The target is a halocyanin domain-containing protein from Halobacteria.

Target sequence: MYKTITSGRGNDYGNENETFDGWLDDVNNYTGVVDKMDVEQPEVVVGAEGNRGSFAFEPAAIKVSRGTTVKWVWTGEGGYHNVVDEGSSFESDLVQEEGSTFTHTFDSSGVYKYACTPHEALGMKGVIVVE

Starting antibody Fv, numbered sequentially along each chain: VH: QVQLQESGPGLVKPSETLSLTCTVSGFSVSDPFWSWIRQPPGKGLEWIGYIMDGIHYTFHSPLKSRVTISVDTSKNQFSLKLSSVTAADTAVYYCAKVQQLRSESGTRNYAVAYWGQGTLVTVSS VL: DIQMTQSPSSLSASVGDRVTITCRASENIYNGLAWYQQKQGKAPKLLLYAASSLYDGVPSRFSGSGSGTDYTLTISSLQPEDFATYFCQHERRFPLTFGQGTKLEIK

Folding the sequences together gives this model.
Amino acid sequence: MYKTITSGRGNDYGNENETFDGWLDDVNNYTGVVDKMDVEQPEVVVGAEGNRGSFAFEPAAIKVSRGTTVKWVWTGEGGYHNVVDEGSSFESDLVQEEGSTFTHTFDSSGVYKYACTPHEALGMKGVIVVE
Amino acid sequence: QVQLQESGPGLVKPSETLSLTCTVSGFSVSDPFWSWIRQPPGKGLEWIGYIMDGIHYTFHSPLKSRVTISVDTSKNQFSLKLSSVTAADTAVYYCAKVQQLRSESGTRNYAVAYWGQGTLVTVSS
Amino acid sequence: DIQMTQSPSSLSASVGDRVTITCRASENIYNGLAWYQQKQGKAPKLLLYAASSLYDGVPSRFSGSGSGTDYTLTISSLQPEDFATYFCQHERRFPLTFGQGTKLEIK
Repeated sequence: MYKTITSGRGNDYGNENETFDGWLDDVNNYTGVVDKMDVEQPEVVVGAEGNRGSFAFEPAAIKVSRGTTVKWVWTGEGGYHNVVDEGSSFESDLVQEEGSTFTHTFDSSGVYKYACTPHEALGMKGVIVVE
Repeated sequence: QVQLQESGPGLVKPSETLSLTCTVSGFSVSDPFWSWIRQPPGKGLEWIGYIMDGIHYTFHSPLKSRVTISVDTSKNQFSLKLSSVTAADTAVYYCAKVQQLRSESGTRNYAVAYWGQGTLVTVSS
Repeated sequence: DIQMTQSPSSLSASVGDRVTITCRASENIYNGLAWYQQKQGKAPKLLLYAASSLYDGVPSRFSGSGSGTDYTLTISSLQPEDFATYFCQHERRFPLTFGQGTKLEIK
């Protein structure tokens, strides 16, 4: 139970043991799972600063209650982005325009790994934990 | 009607820069995913990289530092430069358009829907 | 990167034969798979995308199936114009990568 890793695992504030099978290992804005279970419509920024550019989802990982609608909001930075579930349960259009939005309602508990298709290799990835 | 045509020298000396241009009709080069794909003689296909929003992306490690892809919107063209070539860079070079295609299930898939005719570039003294 | 392994590397068949070519991905690609035909000296041509969706203008004797990591291209009755090299490509994430090809030759 005790942390045996540097505090810098170090800087992972939200979930010390959670690596999501390595999914977020190359995501340099990942600092832990942010608890949004009391938020009616949590927002995730698309094209946030990270991964050596405007190639981030911010927060990179959030936890929400079953039935929550999450809203992704584009900054207009970093060019074209989309939001694509690894399990294919949701997929946004590929858009670049500031203020564009995409929503998805999470009715089933689980871990949803997603990425921006053109920027996944740069670390543009996220996770929604639904409980 | 979409047409893509490669142009450029068919012979390049070792250590020099391979330079190709693709002339596009039927689509704007401002659209995403204009790509260069190469095929060494008798071998498979390699996606060199693409350009989107004025930013080029190159994936294969031996190519990353040697590749530049650029767009000229006024001529509706995009170009490849590959520096410091060796004999290993001898290939047929295709310009191509990766298209996001929707399946019957509604998923969006990335496939190379349009190809140029290809141009052989030989790296030789 | 996702590695694509095709088999067989080459295949001999006669006109009228049913032919199958397989493609294995190094991880689940969720039916994100395209197939291409390349005739000698020509550019590749898209046949199928999303594993089983037929691209416009492609004859219905071409079909695709599979799921997960394992996918198959089938030609139900081989025609003279089908002798070519066939490539699979995953569509899952960038970079898009191709199988090494299957050469289909006349017997």

All structures and rankings here are computed predictions, and none reflects a measured affinity.

The first candidate combines H:M52F in the heavy chain with L:Y30I in the light chain (target residues carry no prefix). In the starting design, which serves as the reference, H:M52 rests against Y80 and P118, and L:Y30 against E86 and G87. The candidate ranks far lower. It has no reliably predicted placement on the target, and either edit could be responsible.

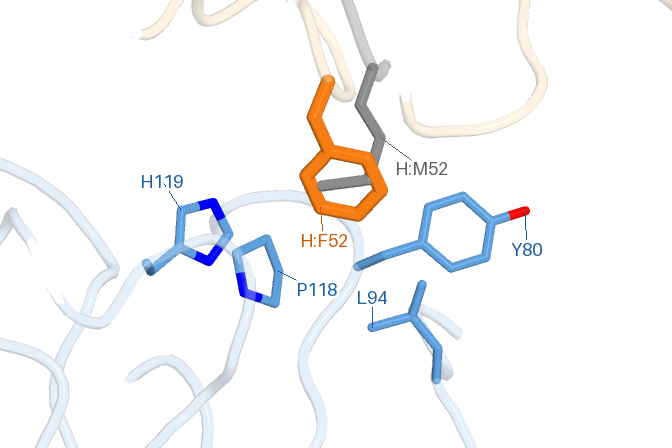
H:M52F beside Y80, L94, P118 and H119, with the old side chain gray, the new one orange and target residues blue. Only one of the repeated predictions is pictured each time, with dashes for its possible hydrogen bonds; the text goes by what most predictions agree on, which may be fewer bonds.

H:R108K and L:Y30K introduce two lysines. H:R108, in CDR-H3, hydrogen-bonds to E91 and forms a salt bridge with D93, while L:Y30 covers E86 and G87. This pair ranks lower, and its binding geometry is uncertain. Positive charge alone seems a poor substitute for the original side chains, even near acidic residues.

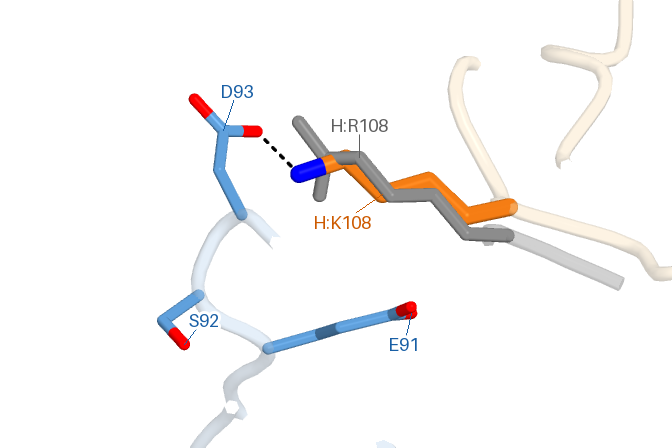
H:R108K with target residues E91, S92 and D93.

Next, H:M52F is made alone, replacing the CDR-H2 methionine that touches Y80 and P118. The result ranks far lower, so this edit is damaging by itself. No dependable pose emerges, but a rigid ring may fit poorly where flexible methionine can adapt.

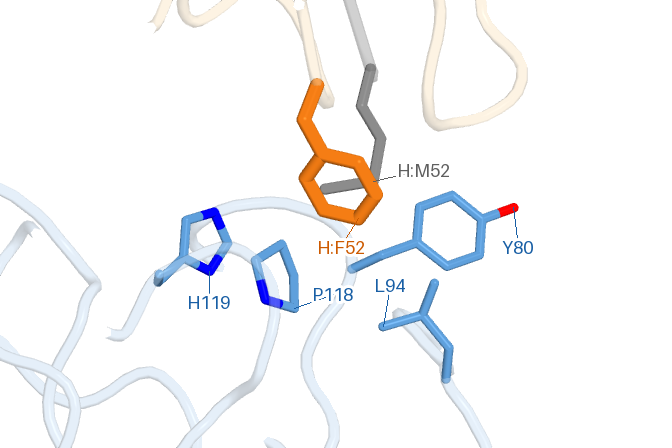
H:M52F among Y80, L94, P118 and H119.

Another candidate joins H:Y50R, H:Y57P and L:Y30E. H:Y50 hydrogen-bonds to the P118 backbone, H:Y57 lies against H119 and hydrogen-bonds to it, and L:Y30 meets E86 and G87. Together the edits rank far lower and leave the interface unresolved. Lost hydrogen bonds, a proline-constrained backbone and repulsion from E86 are all plausible causes.

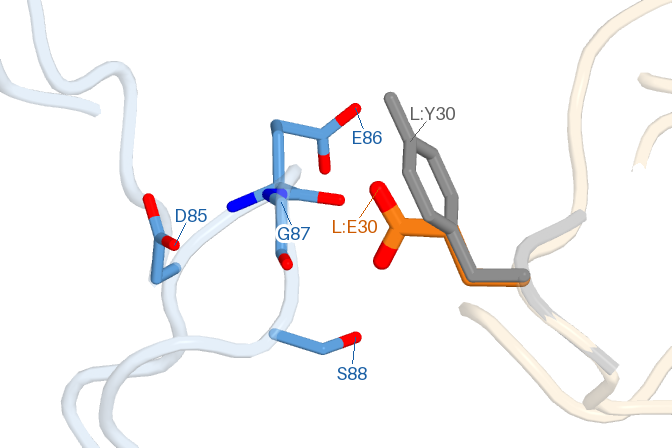
L:Y30E overlaid on the reference pose, near D85, E86, G87 and S88.

H:R108Y and L:R92K replace two arginines. The first engages E91 and D93; the second forms a salt bridge with E86 and hydrogen-bonds to the D85 and E86 backbone. This candidate ranks higher and becomes the reference. H:Y108 keeps the backbone hydrogen bond to E91, lies along E91, S92 and D93, and hydrogen-bonds to D93. L:K92 only grazes S88, while H:Y57 gains contact with L122. The ring's broad fit along the loop may explain the gain, although the edits are not tested separately.

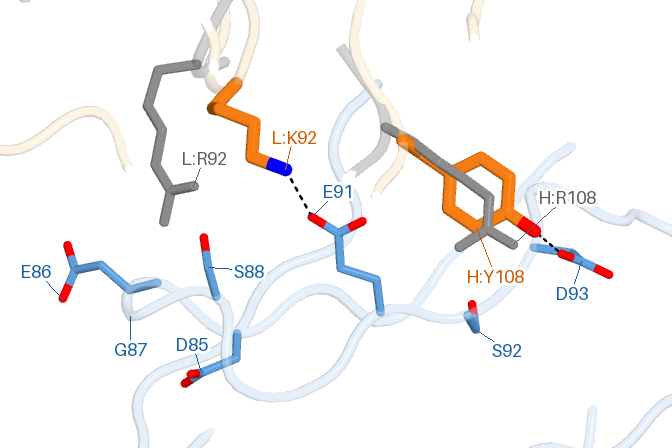
H:R108Y and L:R92K with D85 through S88 and E91 through D93.

On this background, H:I55P changes a residue touching the target's F55, and L:K92R restores arginine where lysine brushes S88. The combination ranks far lower, with no trustworthy pose. Because the starting design accommodates L:R92, suspicion falls on the proline, which could distort CDR-H2 and cost it a hydrophobic contact.

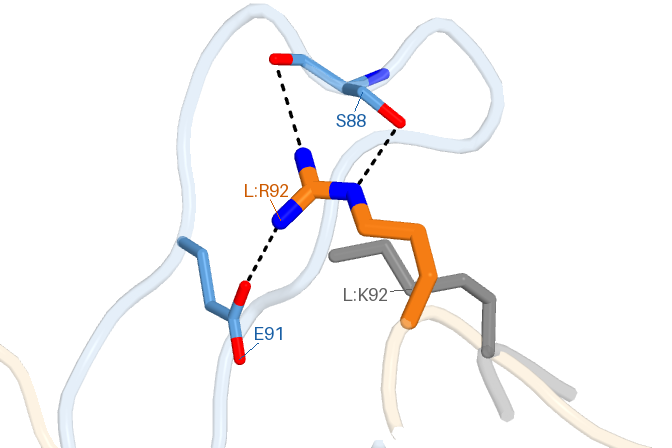
L:K92R near S88 and E91.

H:Y57I, H:G106E and H:T107K come together. H:Y57 contacts H119 and L122 and hydrogen-bonds to the histidine, H:G106 has no consistent partner, and H:T107 just reaches E91. The candidate ranks higher, and all three edits pass into the reference. H:I57 sits against L122, H:K107 hydrogen-bonds to the side chain and backbone of S88, and H:E106 finds no steady contact. An aliphatic side chain plausibly suits the helical L122, but the credit cannot be divided here.

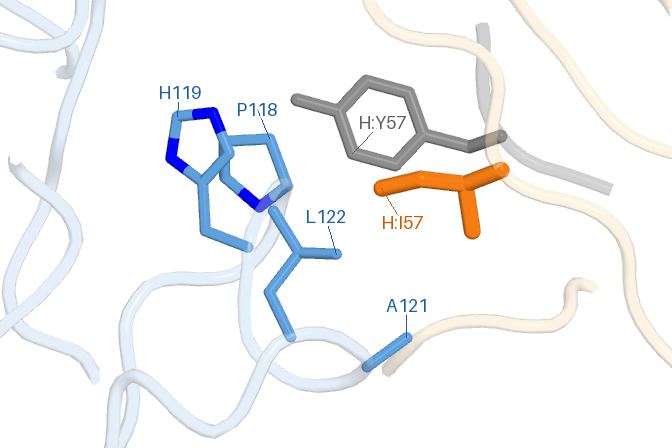
H:Y57I beside P118, H119, A121 and L122.

H:Q100V alters a glutamine that skims L94, and L:Y30T a tyrosine now lying over G87 and S88. This candidate ranks far lower. H:V100 still skims L94, but L:T30 hardly reaches S88. The H:K107 bond to the S88 backbone and a salt bridge from L:R93 to E86 disappear, although H:R102 gains one with D93. Threonine may be too small to support this part of the interface.

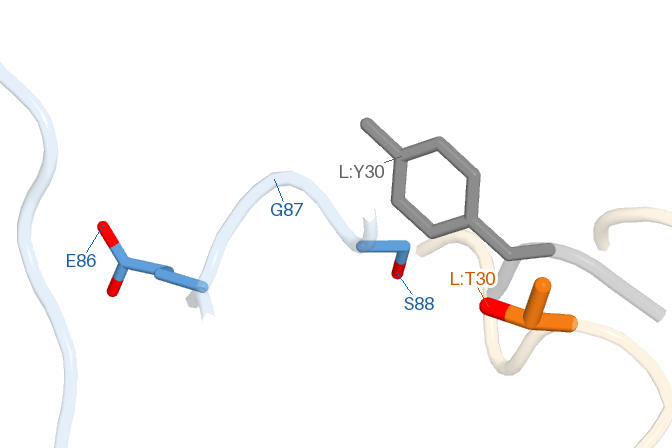
L:Y30T with E86, G87 and S88.

The single edit L:R93D reverses the charge of the CDR-L3 residue paired with E86. It ranks far lower than the reference. The new contacts cannot be assigned with confidence, but trading a salt bridge for two neighboring carboxylates is a likely cause.

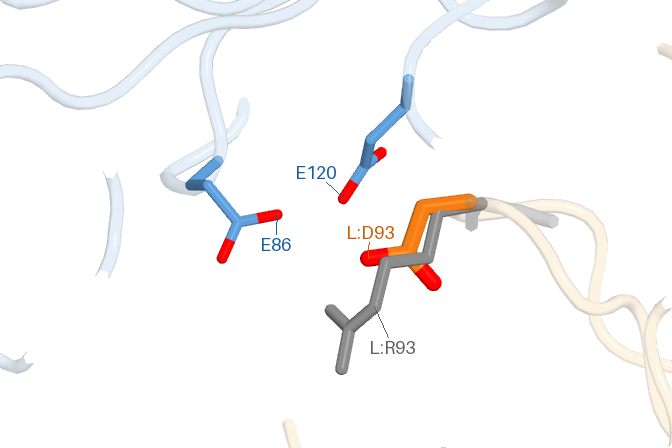
L:R93D overlaid on the reference pose, with E86 and E120.

H:K107N shortens the side chain bonded to S88, and H:Y110G removes the ring resting on T117. The pair ranks far lower and has no well-defined pose. Glycine could leave a gap and loosen CDR-H3, though the asparagine may also contribute.

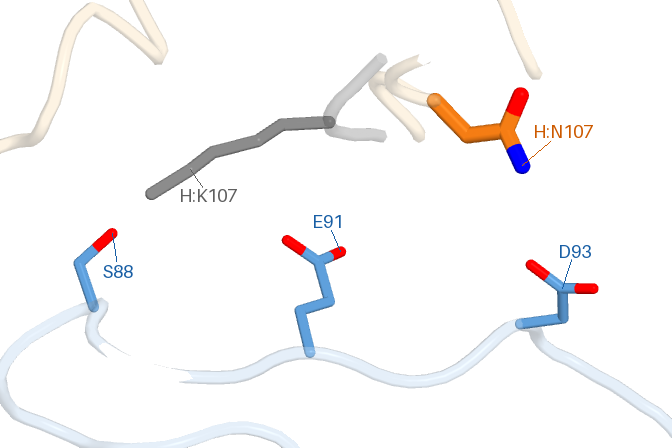
H:K107N overlaid on the reference pose, near S88, E91 and D93.

In CDR-H1, H:F33L replaces a ring that contacts L94 and P118. The ranking is essentially unchanged, and the reference keeps phenylalanine. Leucine touches both partners only lightly, while neighboring H:P32 settles against Y80 and L94, perhaps compensating for the smaller side chain.

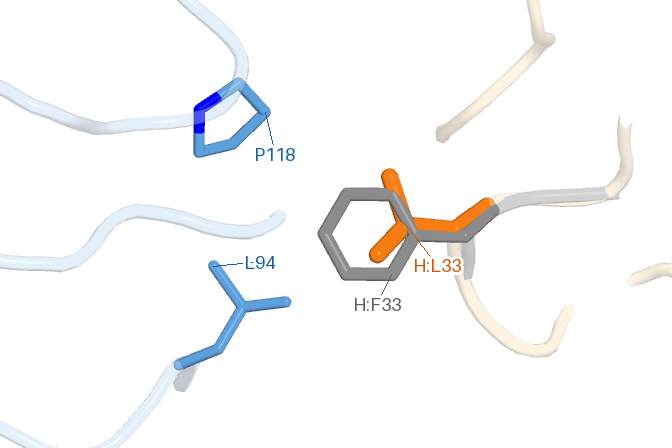
H:F33L with L94 and P118, the old binder overlaid on the new pose.

H:K107T, H:Y108R and H:A111V all fall in CDR-H3. H:K107 bonds to S88, H:Y108 covers E91 and D93 and hydrogen-bonds to the latter, and H:A111 has no regular target contact. The candidate ranks about level with the reference and is not carried forward. H:T107 brushes S88 and E91, H:R108 engages only E91, and H:V111 still lacks a partner. An even result like this may conceal opposing effects.

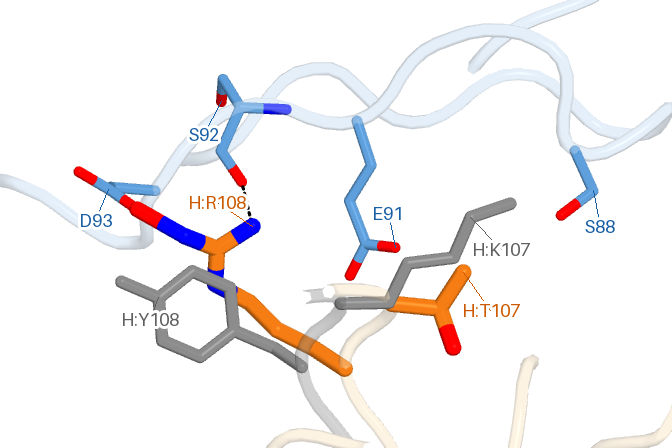
H:Y108R and H:K107T with S88, E91, S92 and D93.

H:M52F is now made in the current reference, where the methionine touches P118. It ranks lower. Phenylalanine reaches Y80, L94, P118 and H119, but H:F33 loses its contact with L94. The larger ring may crowd its neighbor, which would explain why touching more of the target brings no benefit.

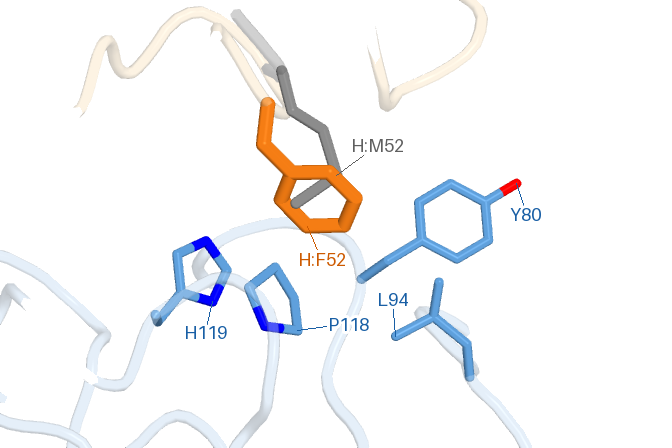
H:M52F and target residues Y80, L94, P118 and H119.

Taken alone, H:K107T removes the lysine that hydrogen-bonds to S88. This candidate ranks higher and becomes the reference. H:T107 makes only glancing contact with E91, while H:Y108 regains S92 and loses its hydrogen bond to D93. These contacts do not clearly explain the gain. The result does suggest that the earlier edits at H:57 and H:106 helped despite the lysine, and that H:Y108R with H:A111V offsets the benefit of threonine.

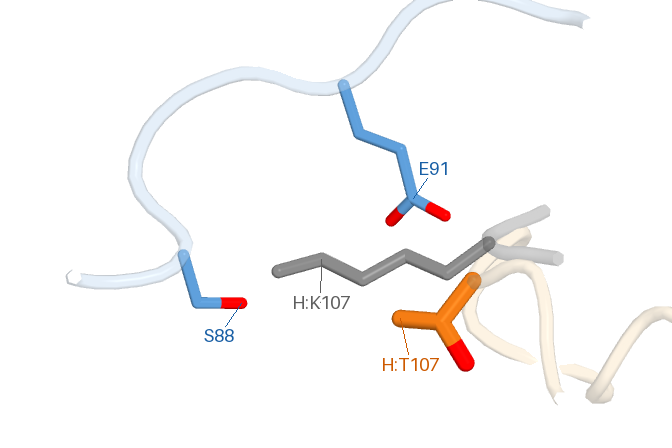
H:K107T near S88 and E91.

H:D53P, H:Y110H and L:Y30L involve three different loops. H:D53 touches G79 and hydrogen-bonds to the Y80 backbone, H:Y110 bonds to N82 and rests on T117, and L:Y30 covers G87 and S88. The set ranks far lower, without a reliable pose. Proline cannot make aspartate's side-chain hydrogen bonds, and histidine and leucine lack tyrosine's reach, so any of the three might contribute.

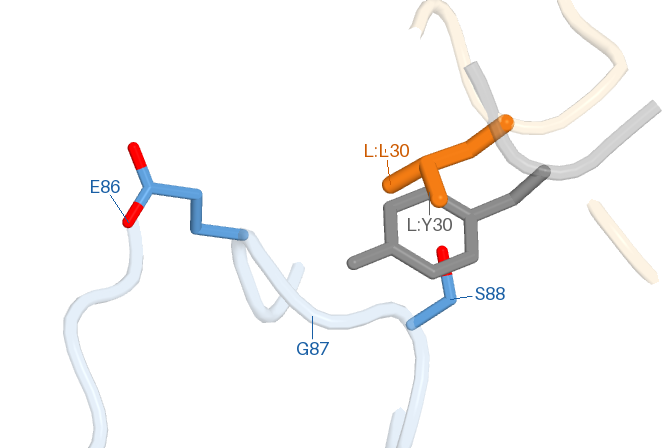
L:Y30L beside E86, G87 and S88.

H:R102E reverses a charge paired with D93, while L:F94M replaces a ring lying against T117 and P118. The candidate ranks far lower. H:E102 has no steady partner, L:M94 keeps only T117, and H:Y108 loses its packing along E91 to D93. New contacts from H:P32 to Y80 and L94, and from H:Q100 to E91, do not make up the difference. Repulsion from D93 may shift CDR-H3, though the lost ring could matter too.

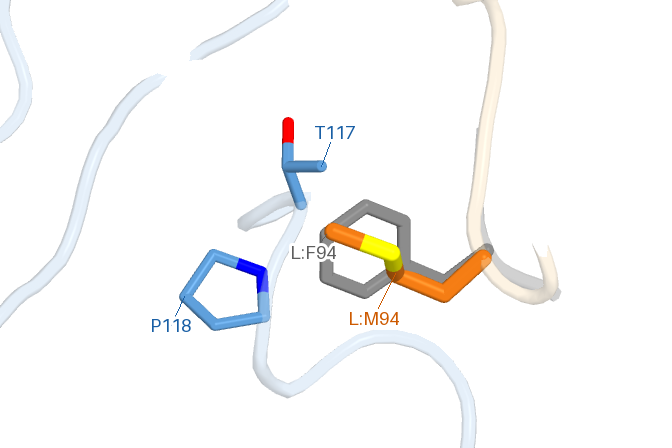
L:F94M with T117 and P118.

The best design overall is the reference produced by H:K107T alone. It differs from the start by H:Y57I, H:G106E, H:R108Y and L:R92K, ranks far higher than the start, and has a confidently predicted interface.

Final sequence: VH: QVQLQESGPGLVKPSETLSLTCTVSGFSVSDPFWSWIRQPPGKGLEWIGYIMDGIHITFHSPLKSRVTISVDTSKNQFSLKLSSVTAADTAVYYCAKVQQLRSESETYNYAVAYWGQGTLVTVSS VL: DIQMTQSPSSLSASVGDRVTITCRASENIYNGLAWYQQKQGKAPKLLLYAASSLYDGVPSRFSGSGSGTDYTLTISSLQPEDFATYFCQHEKRFPLTFGQGTKLEIK

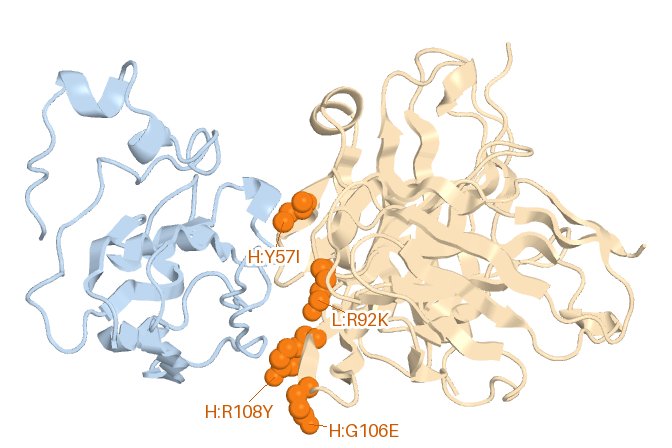
The final complex, with the target pale blue, the binder pale orange and side chains that differ from the start as orange spheres.

Against this target, the predictions favor a binder that lays aromatic rings over the loops and places positive charges at specific acidic residues. H:R102 pairs with D93, L:R93 with E86 and E120, and L:K92 with E91, with the most direct evidence at L:93. Tyrosine is favored at H:108 along E91 to D93, at H:110 beside N82 and T117, and at L:30 over G87 and S88, although these preferences come from combined edits.

Around P118, the modelled interface uses H:Y50, L:F94, a flexible methionine at H:52, and phenylalanine or leucine at H:33. H:D53 bonds to the Y80 backbone, H:I55 meets F55, and H:I57 rests against H119 and L122. At H:107, threonine is preferred to lysine despite the hydrogen bonds it gives up. The predictions disfavor phenylalanine at H:52 and aspartate at L:93 and, less directly, glutamate at H:102, prolines in CDR-H2 and loss of the rings at L:30 and H:110.